# Tuning an antibody Fv against proteasome assembly chaperone 3

The target is proteasome assembly chaperone 3 from Diptera, possibly just one domain of it.

Target sequence: MYNIRVLKMKDSVLLYIGQDKAESFDEMAVAMPNANNASEVIGTTIIGPPDGSGAQDLAQRLAKKLKKQVYLSLGSSVPNDRIVRPSIEKKIFDDIKNNIECF

The site combines helical residues (R61, K65, V84, P86, S87, E89, K90, K91, F93 and D94) with a loop carrying D81, R82 and I83. The binder is an antibody Fv, numbered sequentially along each chain.

Starting design: VH: EVKLEESGAELVRPGASVTLSCAASGYAIDEHAMHWVKQPPVGGLEWIGTLDLYDGYIAYNQNFKGRATLTADKSSSTAYMELRSLTSEDSAVYYCTRANDEEEYGYFILSLDYWGQGTSVTVSS VL: DIQMTQSPSSLSASLGGKVTITCQSSQDISKYLGWYQHKPGKGPRLLIHYADRLQPDIPSRFSGSGSGRDYSFSISNLEPEDTATYYCLQLYSSPVTFGAGTKLELK

Co-folded model of the target and the binder:
């Protein structure tokens, strides 16, 4: 079971996704909509290596959906499995869709 | 048009290794992960593993970990599966299949949309 | 591992008729399920992905439905070329797992 922890800020959100209560911010990506073209998003890794965890890509997709700046930290227990990872992401986006006011 | 052409039938001895090939055409092989599936003569289909050449991601079914190796060569558009320490239980038809993902609402929907014709492997003593 | 229970194991049906095949997963797979046709000497052919989305060039007489753990696949207006074995598979969790198959024969 994966949990989303949300910190809603004025024009941005911070998301932590993981399985346990011990939160670790060893890795963080940020993404934001492009001010000159709202359909584009810009993202980068700000803590940890820009690697294959997929946090940067997911942050970009989240920023596009939420139309705001997104900081994303994925817990070390979140797999980058090409089979399991899509189903985890679907749950995240379903939760956003059903609870948009919390984001 | 997308096509996956697999290598020809193999007859091998117990304890040997075999390398099967899967030539992809109609798309760039670094744009879609390749999966491999075993069909034994009796029993159900079994997933072997996947390789995504774009970032080098590999995953194996635990039943094949340590005996199977997935590789690919972008320049020849060919995926490979090596299976080592063969026994009679490895006699089967082996398929390669292409993963496709479709974005919806920000998440991805996965499918295995194209399959090779299969390679028959017979392990005889 | 997610178990896929497919029913029935075999079917006989008449030309022009309709058949329905079911798959039940051991847990919710959120429509991450595909239906495949397999004929001897050929590779499997994807018919339906995401439980109910028909692939391009597949006739509309093929259909799928379901959610959660319970999924159905139907073929209407049966034709001789539909003689094959049909499988479901789930793409929700690793390892990918398959139903045992349904062999369809036309009378």
């Amino acid at each position: 079971m994966y949990n989303i922890r949300v910190l809603k800020m004025k024009d941005s959100v911070l998301l932590y996704i993981g399985q346990d209560k011990a939160e670790s911010f060893d890795e963080m990506a940020v993404a934001m909509p492009n001010a000159n073209n709202a359909s584009e998003v810009i993202g980068t890794t700000i803590i940890g290596p820009p690697d294959g965890s997929g946090a940067q890509d997911l942050a970009q997709r989240l920023a596009k959906k939420l139309k705001k700046q997104v900081y994303l930290s994925l817990g070390s227990s979140v797999p980058n499995d090409r089979i399991v990872r899509p189903s985890i992401e679907k749950k995240i986006f379903d939760d956003i869709k059903n609870n948009i006011e919390c984001f | 048009e997308v096509k996956l052409e697999e290598s020809g039938a193999e007859l091998v001895r117990p304890g040997a290794s075999v390398t099967l090939s899967c030539a992809a055409s109609g798309y760039a092989i670094d744009e879609h992960a390749m999966h491999w599936v075993k069909q034994p003569p009796v029993g159900g289909l079994e997933w072997i593993g996947t390789l995504d050449l774009y970032d080098g991601y590999i995953a194996y079914n635990q039943n094949f970990k340590g005996r199977a190796t997935l590789t690919a060569d972008k320049s020849s558009s060919t995926a490979y599966m090596e299976l080592r320490s063969l026994t009679s239980e490895d006699s089967a038809v082996y398929y390669c299949t292409r993963a496709n993902d479709e974005e919806e609402y920000g998440y991805f929907i996965l499918s295995l949309d194209y399959w090779g014709q299969g390679t028959s492997v017979t392990v005889s003593s | 591992d997610i178990q896929m229970t497919q029913s029935p194991s075999s079917l006989s049906a008449s030309l022009g008729g309709k058949v329905t095949i079911t798959c039940q997963s051991s847990q919710d797979i959120s429509k991450y399920l595909g239906w495949y046709q397999h004929k001897p000497g050929k590779g499997p052919r994807l018919l339906i992905h995401y439980a109910d989305r028909l692939q391009p060039d597949i006739p509309s007489r093929f259909s799928g439905s379901g959610s959660g753990r319970d999924y159905s696949f139907s073929i209407s207006n049966l034709e001789p070329e539909d003689t094959a074995t049909y499988y479901c598979l789930q793409l929700y969790s690793s390892p990918v797992t398959f139903g045992a198959g349904t062999k369809l024969e036309l009378k």

All structures and binding effects here are computed, and would need experiments to confirm them. Each mutant is built on and compared with the baseline, the best design so far.

## 1. Heavy-chain Y107K + light-chain Y50E

Heavy-chain Y107, in CDR-H3, packs against target E89, K90 and F93, while light-chain Y50, in CDR-L2, rests on K90. The mutant scores far below the baseline, with no reliable binding mode. Trading both rings for charges probably strips away packing around K90, though their effects cannot be separated.

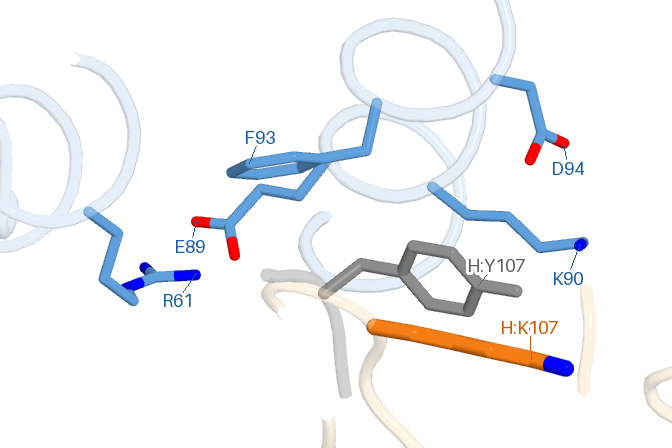
Heavy-chain Y107K near target E89, K90 and F93, with the old side chain gray, the new one orange and target residues blue. Each close-up shows one of several predicted models, with close polar atoms joined by dashes; only those that persist from model to model count as bonds in the text.

## 2. Heavy-chain Y105G + Y107L

Y105, also in CDR-H3, lies against target K65, F93 and K97, and Y107 shares the contact with F93. Predicted affinity falls sharply. The complex is no longer modelled convincingly, perhaps because glycine and leucine cover too little of this surface.

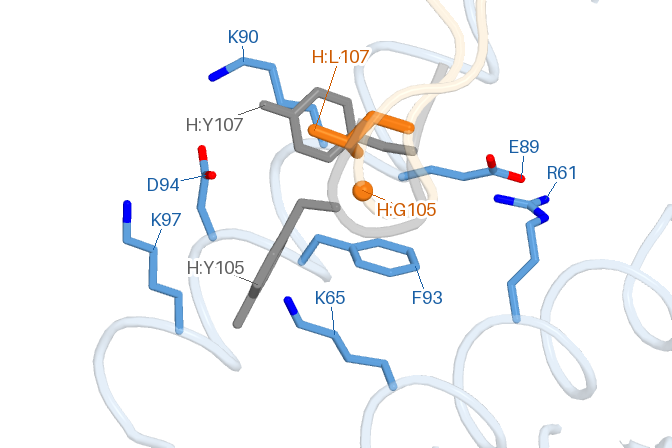
Heavy-chain Y105G + Y107L near target K65, K90, F93 and K97.

## 3. Light-chain S30D

S30, in CDR-L1, only grazes target K90. The predicted effect is positive, and this mutant becomes the baseline. The aspartate packs against K90 and forms a salt bridge with it, apparently outweighing the nearby negative charge of target D94. Elsewhere, light-chain S94 gains a hydrogen bond to target D81.

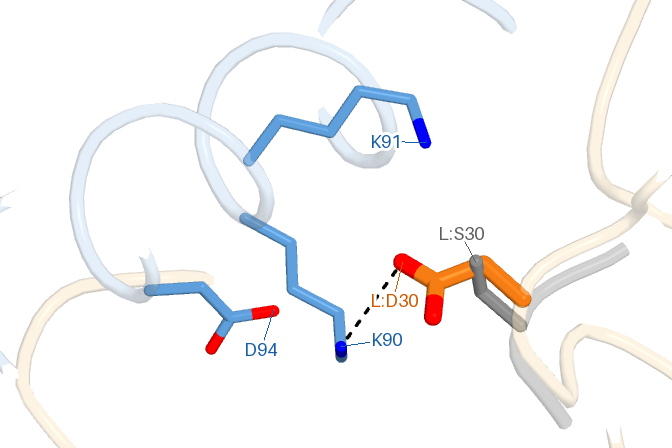
Light-chain S30D with target K90, K91 and D94.

## 4. Heavy-chain Y105E

This time the tyrosine against target K65, F93 and K97 changes alone. The mutant scores about level with the baseline and is not kept. Glutamate forms a salt bridge with K65, which seems to compensate for the lost ring packing.

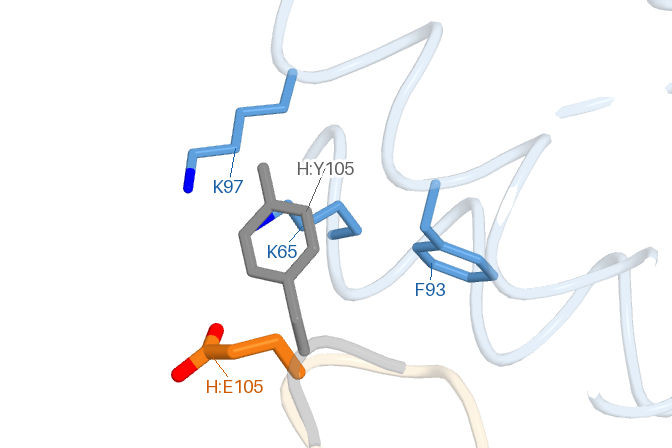
Heavy-chain Y105E with target K65, F93 and K97.

## 5. Heavy-chain E103V

E103, in CDR-H3, makes only glancing contact with target R61. Predicted affinity falls. Valine finds no lasting contact, and the glutamate may have offered a longer-range attraction to the arginine.

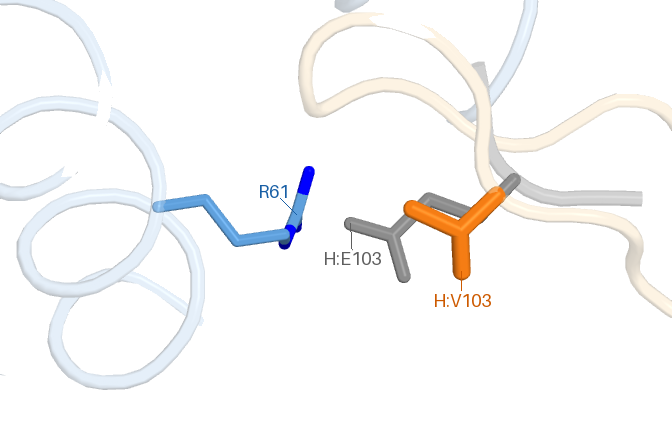
Heavy-chain E103V with target R61.

## 6. Heavy-chain H32Y + D55F + Y105G + Y107I

H32, in CDR-H1, has no persistent target contact, whereas D55, in CDR-H2, forms a salt bridge with target R82. Y105 and Y107 both pack on target F93 and nearby lysines. The predicted effect is strongly negative, and no dependable pose emerges. Losing a salt bridge along with both rings is a plausible cause, but no single substitution can be blamed.

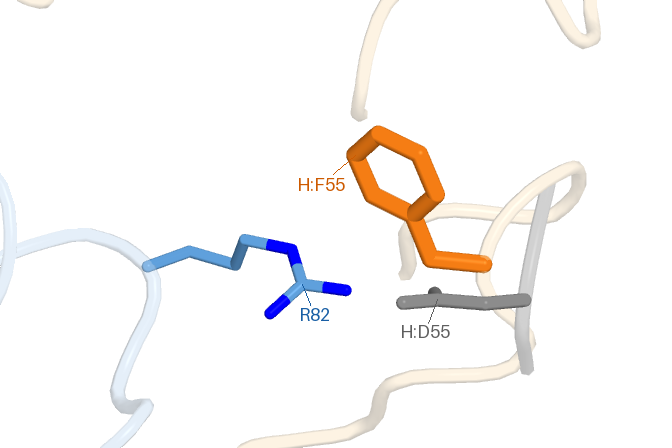
Heavy-chain D55F beside target R82, overlaid on the baseline pose.

## 7. Light-chain D30G

D30 packs and pairs with target K90, close to target D94. The mutant scores below the baseline. Glycine hardly reaches K90, and contacts from heavy-chain H35 to target I83 and from light-chain S94 to target D81 disappear. Since serine and glycine both trail aspartate, the charge pair is the likely advantage.

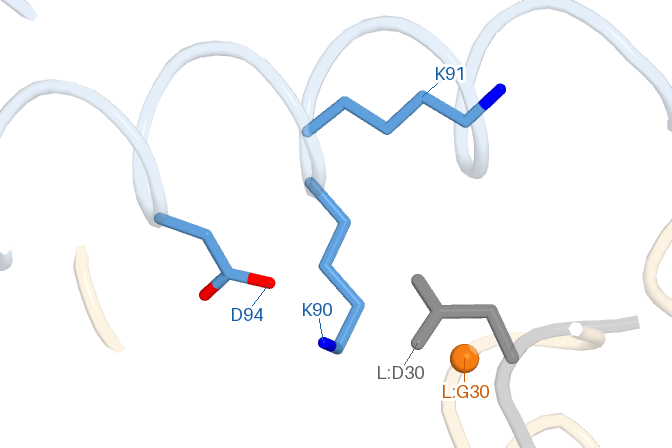
Light-chain D30G with target K90, K91 and D94.

## 8. Light-chain S93N + S94K

In CDR-L3, S93 brushes target I83 and V84, and S94 hydrogen-bonds to target D81. Predicted affinity rises, and both substitutions enter the baseline.

N93 remains peripheral, but K94 forms a salt bridge with D81 and packs along D81, I83 and V84. Lysine suits this spot, with a charged tip for the acid and a hydrocarbon stem for its nonpolar neighbours, although it is not tested alone. Light-chain Y32 also gains packing on target P86, while light-chain Y92 loses its backbone hydrogen bond to target S87.

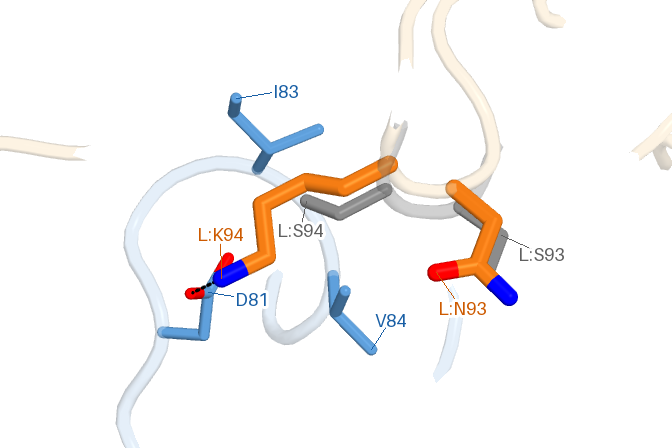
Light-chain S93N + S94K with target D81, I83 and V84.

## 9. Heavy-chain Y105E + F108Y + light-chain Y50F + Y92T

Heavy-chain Y105 covers target K65, F93 and K97, and heavy-chain F108 packs on R61. Light-chain Y50 and Y92 rest on target K90 and S87, respectively. The mutant scores above the baseline and replaces it.

Heavy-chain E105 pairs with K65, and the other new side chains keep their predecessors' partners. Light-chain D28 gains a salt bridge with target K91, while heavy-chain Y107 loses contact with target E89. Y105E was neutral alone, so the gain may come from the other substitutions or from the combination.

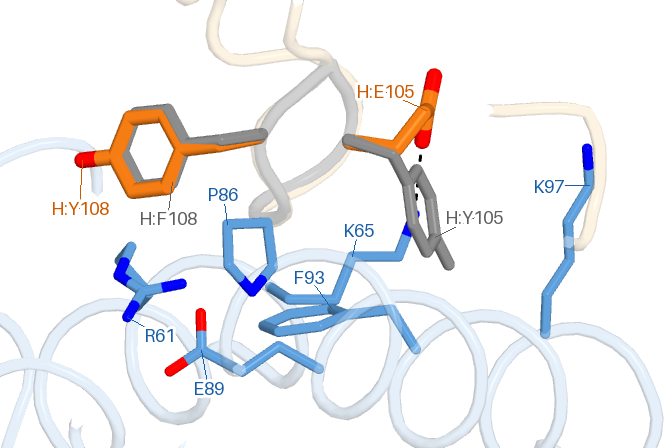
Heavy-chain Y105E + F108Y with target R61, K65, F93 and K97.

## 10. Heavy-chain Y107D

Y107 now packs against target K90 and F93. Predicted affinity falls steeply, leaving no credible pose. This single substitution suggests that the ring's packing matters: aspartate could attract the lysine, but it is short, poorly matched to phenylalanine and possibly repelled by target E89 and D94.

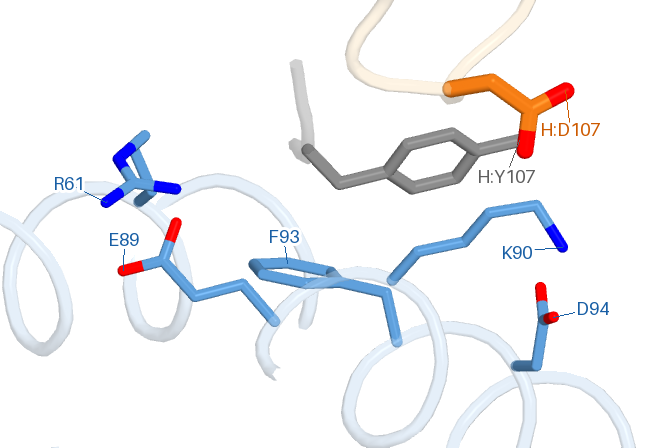
Heavy-chain Y107D near target E89, K90, F93 and D94, overlaid on the baseline pose.

## 11. Heavy-chain H35Y

H35, in CDR-H1, lightly touches target I83. The mutant scores far below the baseline and cannot be placed with confidence. So faint a contact does not explain the loss, though the larger ring may crowd the space around I83.

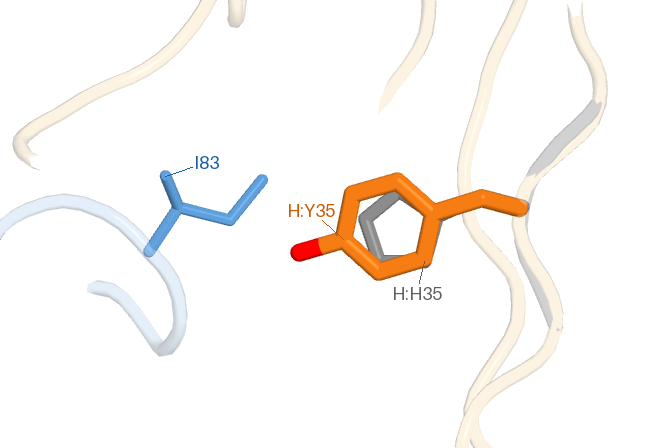
Heavy-chain H35Y beside target I83, overlaid on the baseline pose.

## 12. Light-chain D28S

D28, in CDR-L1, forms a salt bridge with target K91. The predicted effect is neutral, and the baseline stays. Serine makes no stable contact, and light-chain D30 also loses a salt bridge with K91. Pairing with this lysine therefore appears to add little.

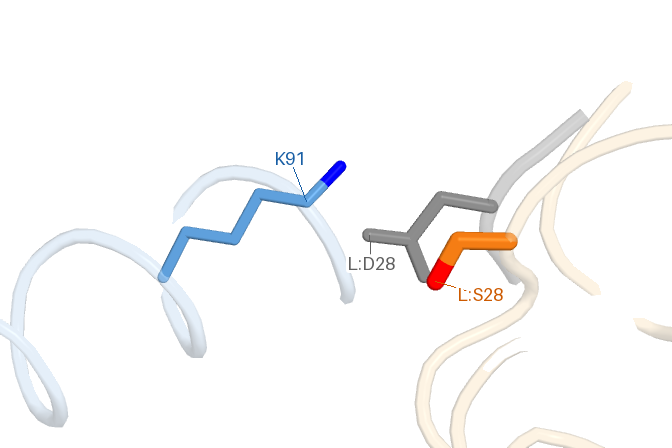
Light-chain D28S with target K91.

## 13. Heavy-chain Y57G

Y57, in CDR-H2, hydrogen-bonds to target D81 and packs on D81 and R82. The predicted effect is strongly negative, with no trustworthy pose. Glycine offers neither ring nor hydroxyl, which probably leaves the target loop poorly held.

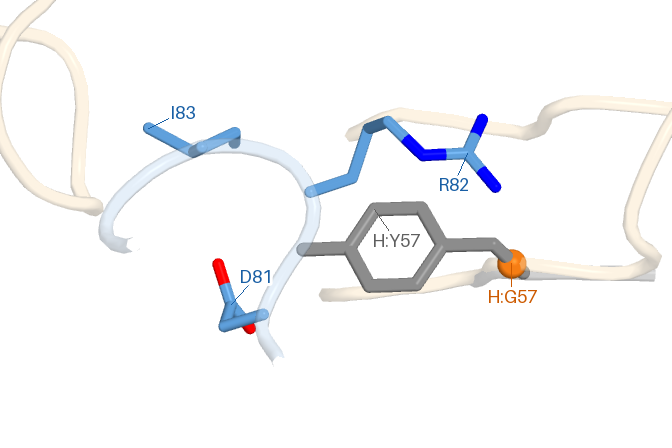
Heavy-chain Y57G near target D81, R82 and I83, overlaid on the baseline pose.

## 14. Heavy-chain E103D + E105D + light-chain D28Y + K94L

Heavy-chain E103 grazes target R61, and heavy-chain E105 pairs with K65. Light-chain D28 pairs with target K91, while light-chain K94 pairs with D81 and packs on I83. Predicted affinity falls a long way.

Heavy-chain D103 and light-chain Y28 make no lasting contacts, and the shorter heavy-chain D105 only skims K65 and F93. Light-chain L94 packs on I83 and V84 but cannot pair with D81. Heavy-chain W47, Y57 and Y108 also lose packing on target I83, R82 and R61, respectively. The damage may well be cumulative.

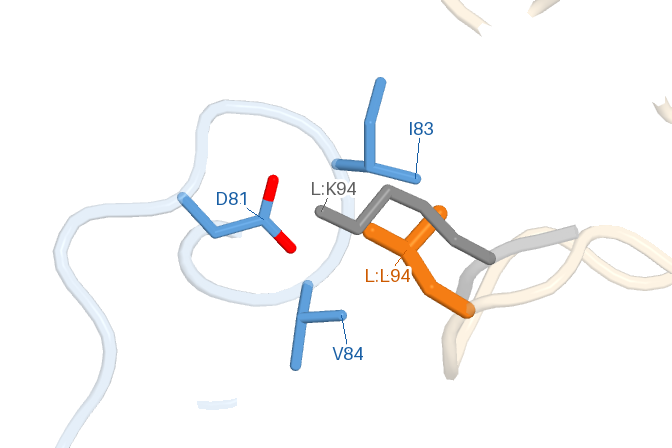
Light-chain K94L with target D81, I83 and V84.

## 15. Heavy-chain Y107N + L110I

Within CDR-H3, Y107 packs on target K90 and F93, and L110 on I83 and P86. The mutant scores far below the baseline. It adopts a different pose, with N107 off the target and I110 against V84. Losing the ring probably contributes, but isoleucine's different branching could matter too.

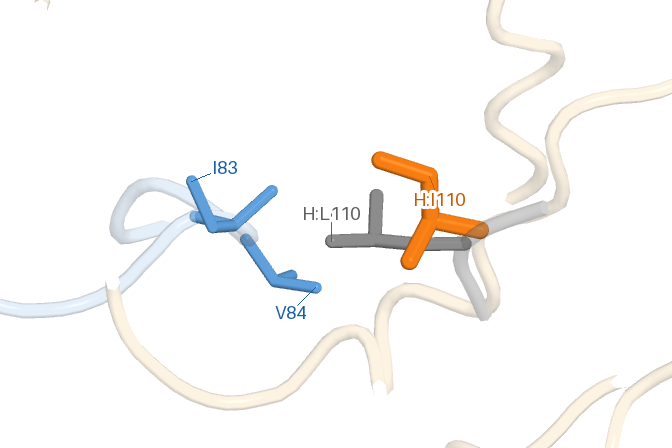
Heavy-chain L110I with target I83 and V84, the baseline binder overlaid on the mutant's pose.

## 16. Heavy-chain G106P + Y107F + light-chain Y32L + L91G

Heavy-chain G106 makes a backbone hydrogen bond to target R61, and heavy-chain Y107 packs on K90 and F93. Light-chain Y32 hydrogen-bonds to the backbone of target P86 and packs on P86, S87 and K90, while light-chain L91 brushes I83.

The predicted effect is strongly negative, and the binding mode becomes uncertain. Proline may distort CDR-H3, and leucine cannot supply the hydrogen bond of light-chain Y32. Whether heavy-chain F107 alone would be tolerated remains open.

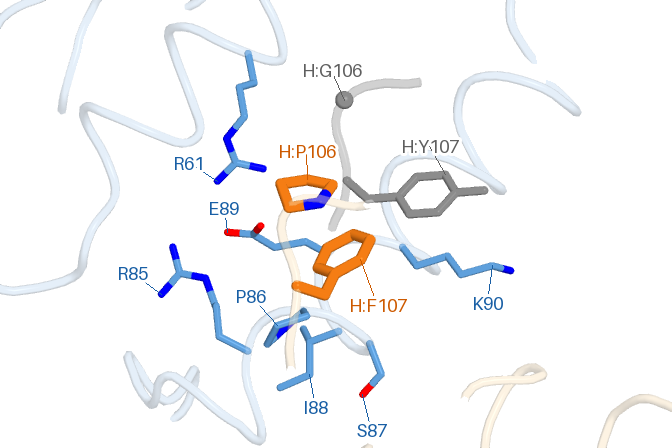
Heavy-chain G106P + Y107F near target R61, P86, E89 and K90, overlaid on the baseline pose.

## 17. Heavy-chain Y57L

Y57 packs on target D81 and R82 and hydrogen-bonds to D81. Predicted affinity falls sharply, and no convincing complex is found. With leucine faring poorly as glycine did, nonpolar bulk seems insufficient: the position probably needs the flat ring, the hydroxyl or both.

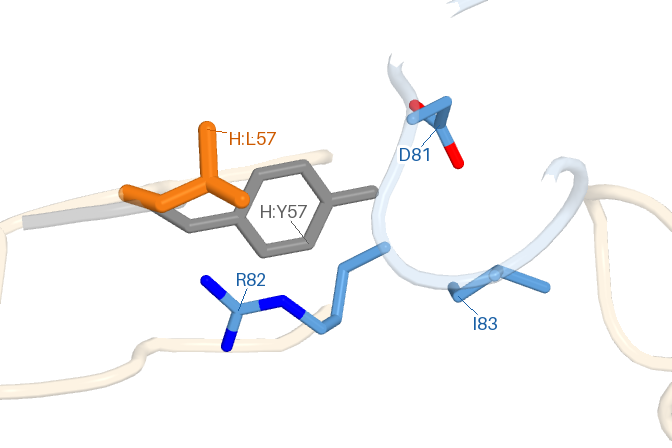
Heavy-chain Y57L near target D81, R82 and I83, overlaid on the baseline pose.

## The final design

Mutant 9 is the best overall, scoring far above the start with a confidently predicted interface. It carries heavy-chain Y105E + F108Y and light-chain S30D + Y50F + Y92T + S93N + S94K.

Final design: VH: EVKLEESGAELVRPGASVTLSCAASGYAIDEHAMHWVKQPPVGGLEWIGTLDLYDGYIAYNQNFKGRATLTADKSSSTAYMELRSLTSEDSAVYYCTRANDEEEEGYYILSLDYWGQGTSVTVSS VL: DIQMTQSPSSLSASLGGKVTITCQSSQDIDKYLGWYQHKPGKGPRLLIHFADRLQPDIPSRFSGSGSGRDYSFSISNLEPEDTATYYCLQLTNKPVTFGAGTKLELK

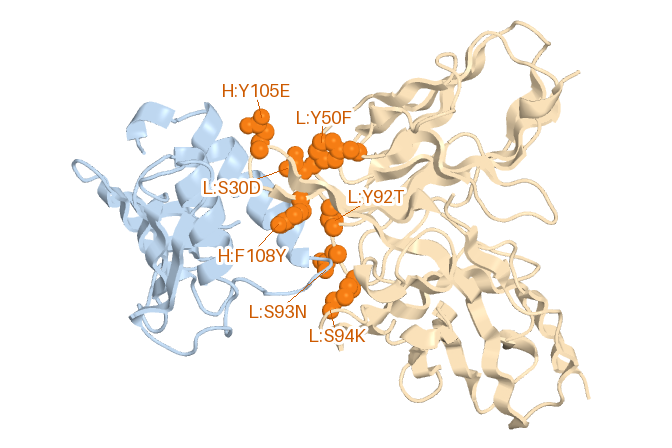
The whole final complex, with the target pale blue, the binder pale orange and side chains that differ from the start as orange spheres.

## What this target wants

The predictions favor aromatic anchors surrounded by well-placed charges. The clearest anchors are heavy-chain Y57, on target D81 and R82, and heavy-chain Y107, on target K90 and F93. Every mutant replacing either scores far lower, although only aspartate is tested alone at position 107.

Among charges, the predictions favor light-chain D30 facing target K90, heavy-chain E103 near R61 and, less directly, light-chain K94 facing D81. Heavy-chain position 105 accepts tyrosine or glutamate, and the salt bridge from light-chain D28 appears optional.

The modelled interface also uses heavy-chain D52 and D55 on target R82, heavy-chain G106 and Y108 on R61, heavy-chain L110 on I83 and light-chain Y32 on P86, though none is tested in isolation. The predictions argue against enlarging heavy-chain H35 to tyrosine, and against trading an anchoring ring for a small, aliphatic or charged side chain, even where an opposite charge lies nearby.